Designing a minibinder against a thioredoxin family protein

The target is a thioredoxin family protein with this sequence: MSNKTQNTEIGVIIISGSCCIPGMAPFDEQAKRVVEQAVSETDVKVQVKVIPASTAYFGAIPKDVMAKIITEFNQSGRMPLPAVLINGKVVSYGVPKVEDVKTALLQTLDTKEIKEDAK

The starting binder is: SPVSFRDFYRFVRNMYEGHLESPEGLRRALRELREIMRKMAEYIEENPDDPDYEEMLEVFASMREFYREVLEKLRRQ

Predicted starting complex, target first:
Amino acid sequence: MSNKTQNTEIGVIIISGSCCIPGMAPFDEQAKRVVEQAVSETDVKVQVKVIPASTAYFGAIPKDVMAKIITEFNQSGRMPLPAVLINGKVVSYGVPKVEDVKTALLQTLDTKEIKEDAK
Amino acid sequence: SPVSFRDFYRFVRNMYEGHLESPEGLRRALRELREIMRKMAEYIEENPDDPDYEEMLEVFASMREFYREVLEKLRRQ
């Protein structure tokens, strides 16, 4: 039985519309504050990165996530931004709730610990 | 399936459409479009054997035309 855990920092990505869409900056800021609060309340170590939607298509965003954002906006005009991802999994399209981010962080951490313990 | 270059072009046009009513918005759109075109050109250059290569070139030309439209609008301000 091994208690040794090598923490790989959990990655949080916020896909931002503020580059491009008037009035989006407050929502991006709110999403950042929600993530920061969730990090503080869970004491989970993360790296947070904000990526503009205008170039995220060419970035390290899962292709299916970008496809959903682009398709939904093109079809409906609805803006599914800011989008928040934790280790590549979507938490929200739009400003998340603190509890949803906390749950996602703890779930991601638990998955890593279960895999390490099973080895 | 993944979103095409053409769908991305449509996304960019739709996203910036609200910016094109003021000189500040037009200048921001021009700056962002230059970066987008740079990324597109880099991707095209790195993928010469992509089965969609011809479409990528057509879409890049369309994006350049959009850039010119924004520039012309700014000039008329």

All structures and effects on binding described here are predicted by computer rather than measured.

Q: What happens with V3W in the binder's opening loop and E32L in its second helix?

A: The pair is computed to be strongly unfavorable. V3 touches target Y57, A67 and I70 and makes a backbone hydrogen bond to Y57. Tryptophan loses that bond and I70, perhaps because of its bulk, while position 32 only grazes the target either way. The starting design remains the template, the best design so far.

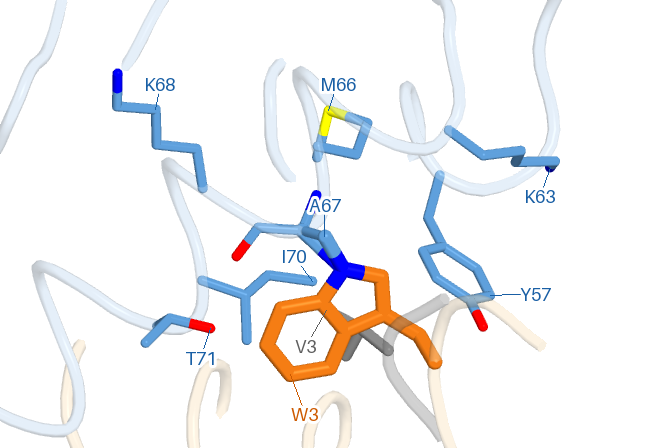
V3W near target Y57, A67 and I70, with the old side chain gray, the new one orange and target residues blue. Here and below, any dashes link polar atoms that lie close in one sampled model; some don't hold up in repeat predictions, and the text doesn't count them.

Q: What about H19N in the loop between the helices, with M40F in helix 2?

A: This step is computed to be neutral. Asparagine keeps a hydrogen bond to the target's C20 backbone but loses I21 and P22. F40 meets target F58, as methionine does. The template is unchanged.

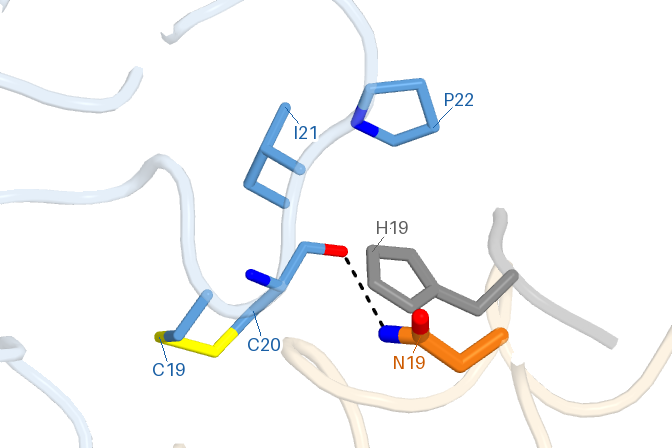
H19N beside target C20, I21 and P22.

Q: How do N14F in helix 1 and G18A in the connecting loop fare?

A: They are computed to be strongly unfavorable. N14 touches target F73 and hydrogen-bonds to N74, while G18 has no stable contact. The variant cannot be placed reliably, so losing the polar amide or glycine's flexibility are only possible explanations.

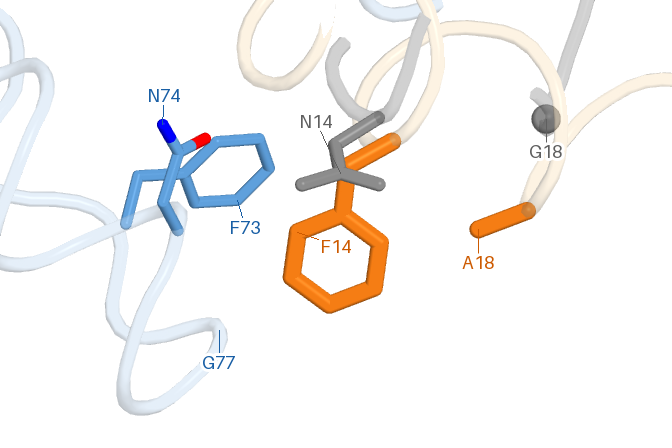
N14F and G18A with target F73, N74 and G77.

Q: What if F8Y in helix 1 accompanies M40F?

A: The combination is computed to be favorable and becomes the template. Y8 retains the ring contacts with target Y57 and F58 and adds a hydrogen bond to the S54 backbone, while F40 lies against target F58. The new hydroxyl is a plausible cause, although neither substitution is tested alone.

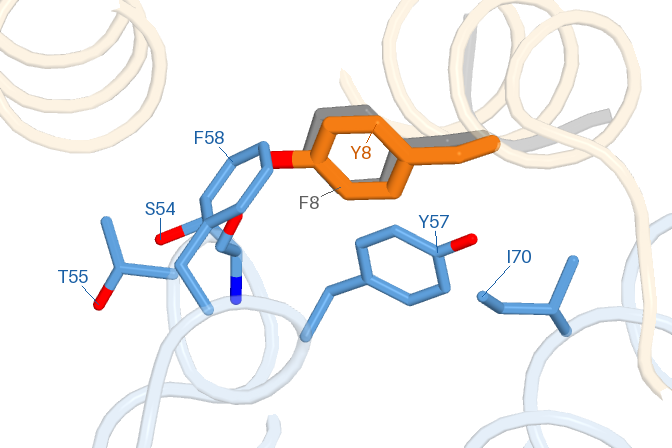
F8Y among target S54, Y57 and F58.

Q: What does V3K do in the opening loop?

A: It is computed to be unfavorable. Valine rests against target A67 and I70, whereas lysine finds no lasting contact. This nonpolar patch probably suits a compact hydrocarbon better than a long, charged chain.

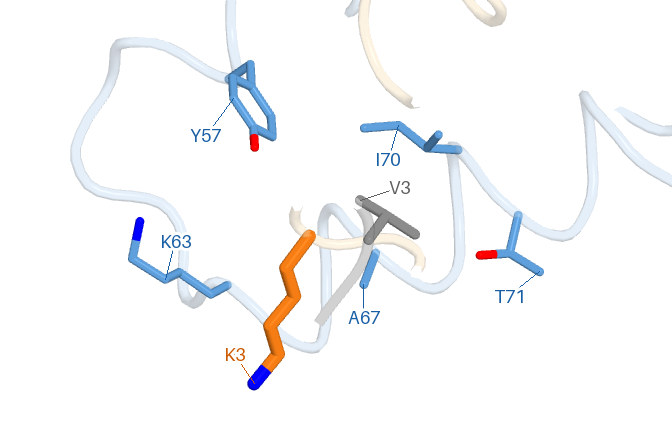
V3K near target A67 and I70.

Q: What follows from F40K and Y43H, both in helix 2?

A: The result is computed to be strongly unfavorable. Both original rings contact target F58. K40 still reaches it, but H43 only brushes it. Together the substitutions likely strip hydrophobic cover from that phenylalanine.

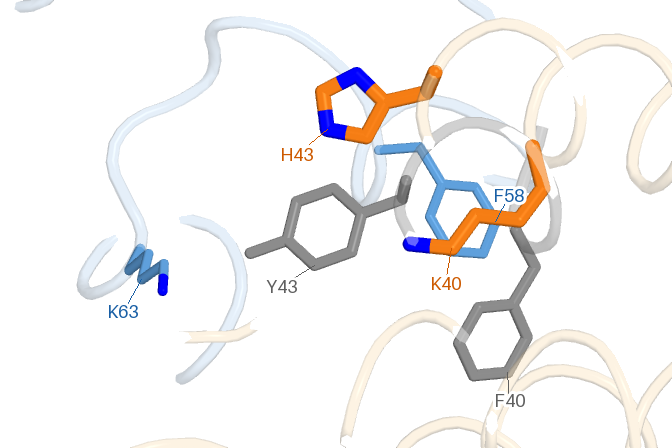
Y43H and F40K with target F58 and K63.

Q: How does H19N behave alone?

A: Its effect is computed to be neutral, and histidine stays. Either side chain hydrogen-bonds to the backbone of target C20, and histidine's additional packing there appears dispensable.

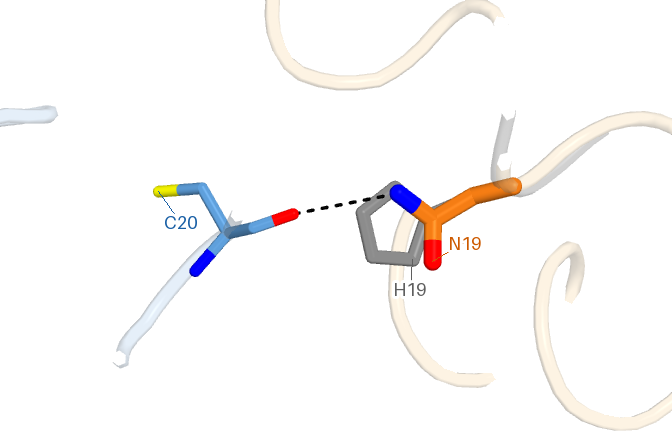
H19N beside target C20.

Q: What comes of F5W and F11N in helix 1?

A: Together they are computed to be strongly unfavorable. W5 keeps target Y57 and adds F58. However, F11 sits among target I69, I70, F73 and M79, with a backbone hydrogen bond to N74, and asparagine retains only I70. Vacating that hydrophobic patch is the likelier cause.

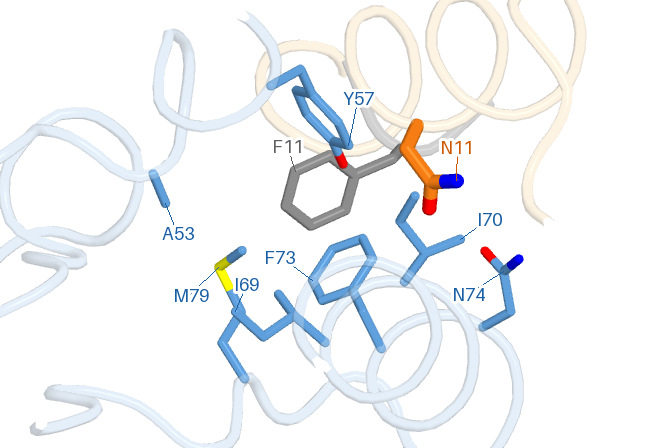
F11N among target I69, I70, F73 and M79.

Q: And E32V with Y43E, along helix 2?

A: This pair is computed to be unfavorable. Position 32 skims target C19 and S54 before and after, and E43 still touches target F58. The contacts do not explain the loss, though a carboxylate is probably a poorer partner for that ring than tyrosine.

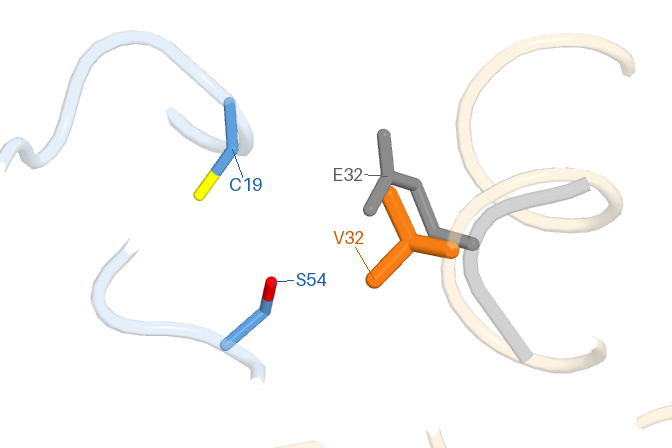
E32V near target C19 and S54.

Q: What is the effect of R10E in helix 1 with F40N in helix 2?

A: The step is computed to be unfavorable. R10 lies against target N74, which glutamate hardly reaches. N40 still meets target F58, but with a small polar amide. Either change could be responsible, and new contacts from binder F5, Y43 and I44 do not compensate.

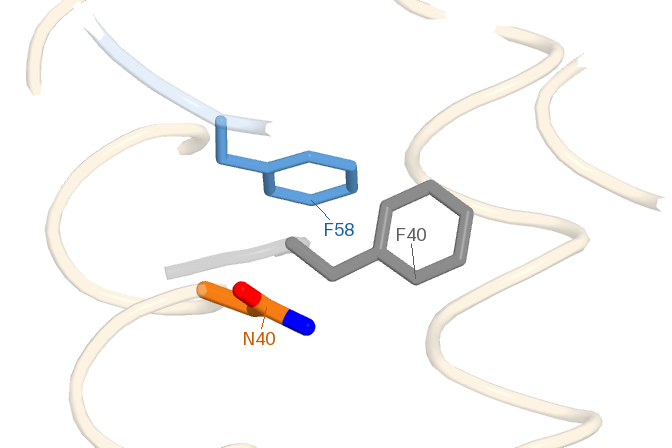
F40N beside target F58.

Q: How does helix 1 respond to Y8W and M15I?

A: These substitutions are computed to be strongly unfavorable. In the template, Y8 bonds to the target's S54 backbone, and M15 spans target C20, S54, F73 and M79. No dependable arrangement emerges for the variant. A larger ring without the hydroxyl, or a branched replacement for flexible methionine, may fit poorly.

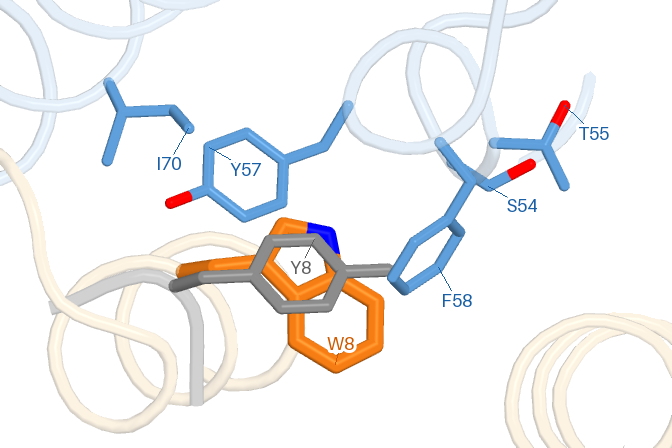
Y8W with target S54, Y57 and F58.

Q: What does F5H do near the start of helix 1?

A: It is computed to be favorable and joins the template. Phenylalanine simply leans on target Y57. Histidine keeps that contact and adds hydrogen bonding to the same residue, suggesting that a polar ring makes better use of the tyrosine.

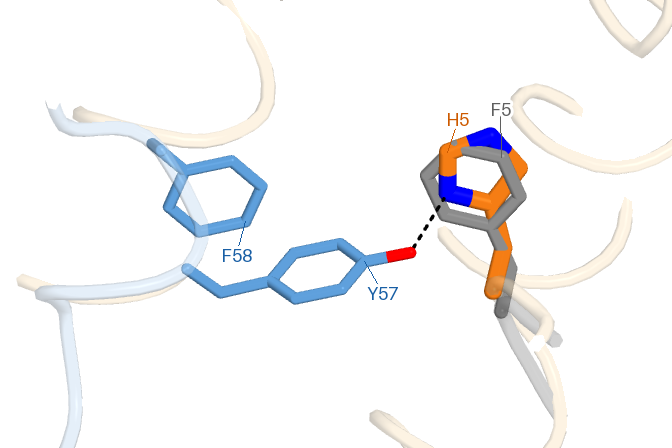
F5H beside target Y57 and F58.

Q: What about R10K in helix 1 and I36L in helix 2?

A: The pair is computed to be unfavorable. Lysine loses most of arginine's contact with target N74, while L36 keeps target S54 and adds T55. The weakened N74 contact echoes R10E and may be the cause, but neither step isolates position 10.

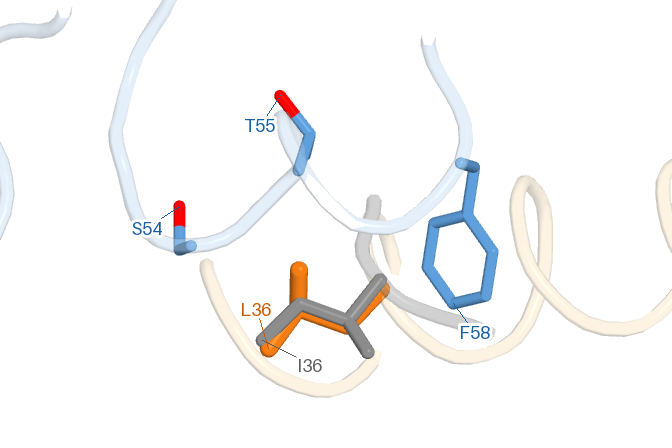
I36L near target S54 and T55.

Q: What happens with Y16M in helix 1 and K39V in helix 2?

A: This step is computed to be favorable, and both substitutions enter the template. Y16 only grazes the target, whereas methionine settles against its C20. V39 keeps lysine's contacts with target T55 and F58 without the charge. Binder F11 also gains target A53, and binder M15 and H19 gain target I21. Closer nonpolar packing may explain the shared gain.

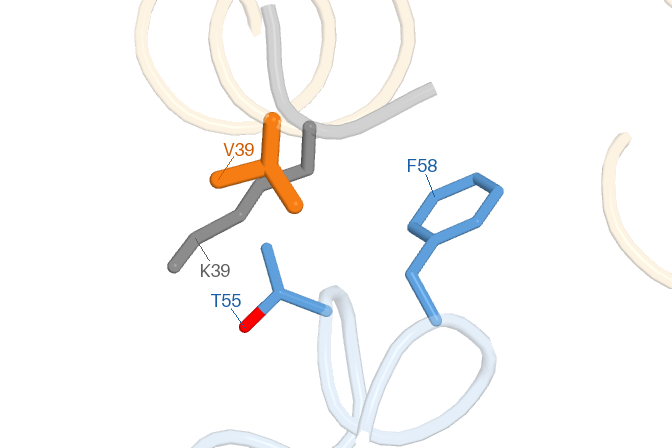
K39V beside target T55 and F58.

Q: How does H19N fare on this template?

A: Again it is computed to be neutral, so H19 remains. Histidine here touches target I21 and P22. Asparagine keeps P22 and trades I21 for a hydrogen bond to the C20 backbone, apparently an even exchange.

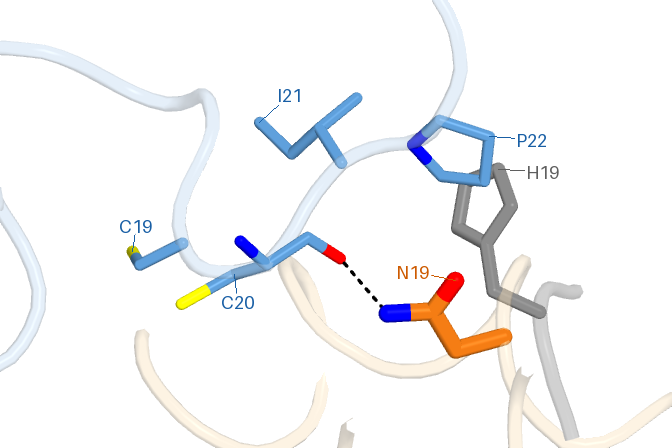
H19N with target C20, I21 and P22.

Q: What results from F11V in helix 1 and E32I in helix 2?

A: The combination is computed to be strongly unfavorable. Valine keeps target I70 and F73 but loses A53, I69 and the backbone bond to N74. E32 now contacts target C19 and hydrogen-bonds to S54, whereas isoleucine scarcely reaches either. Binder N14 also loses its bond to target N74. Both substitutions may contribute.

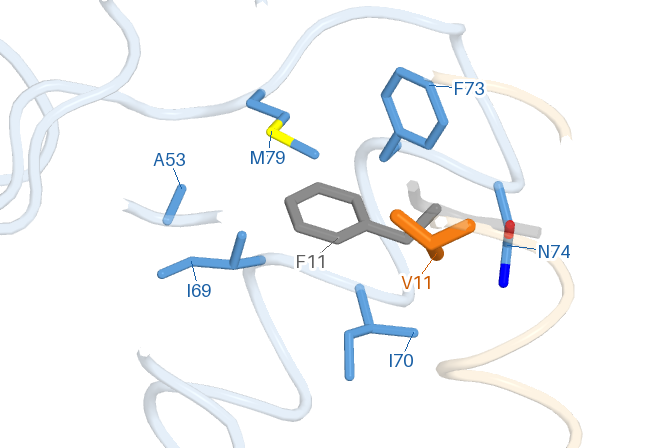
F11V among target A53, I69, I70 and F73.

The best design carries F5H, F8Y, Y16M, K39V and M40F, and is computed to be far more favorable than the start. Its sequence is: SPVSHRDYYRFVRNMMEGHLESPEGLRRALRELREIMRVFAEYIEENPDDPDYEEMLEVFASMREFYREVLEKLRRQ

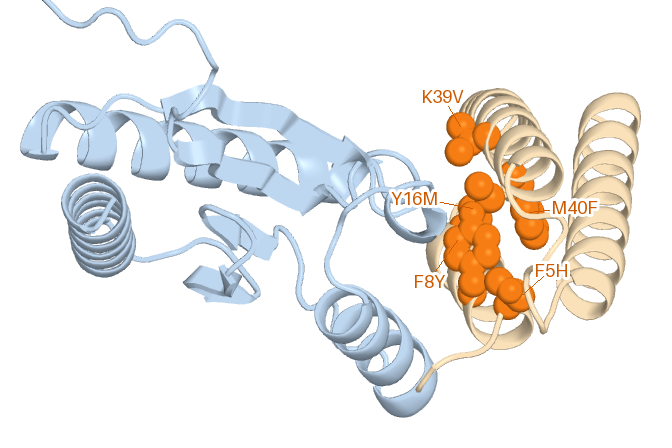
The final complex, with the target pale blue, the binder pale orange and side chains that differ from the start as orange spheres.

The predictions favor a binder that covers two hydrophobic areas of this target. Around target I69, I70 and F73, they favor a large ring at binder position 11, with compact V3 nearby. Around target Y57 and F58, they favor rings that can hydrogen-bond at binder positions 5 and 8, supported by V39, F40 and Y43. Flexible methionines at 15 and 16 appear to suit the target's C20 loop.

The favored design also keeps binder R10 and N14 against target N74, and binder E32 against target S54, while position 19 accepts histidine or asparagine. The predictions argue against lysine at 3. With less certainty, because these substitutions come in pairs, they also argue against tryptophan at 3 or 8, a small side chain at 11, and charged or small polar replacements for the rings at 40 and 43.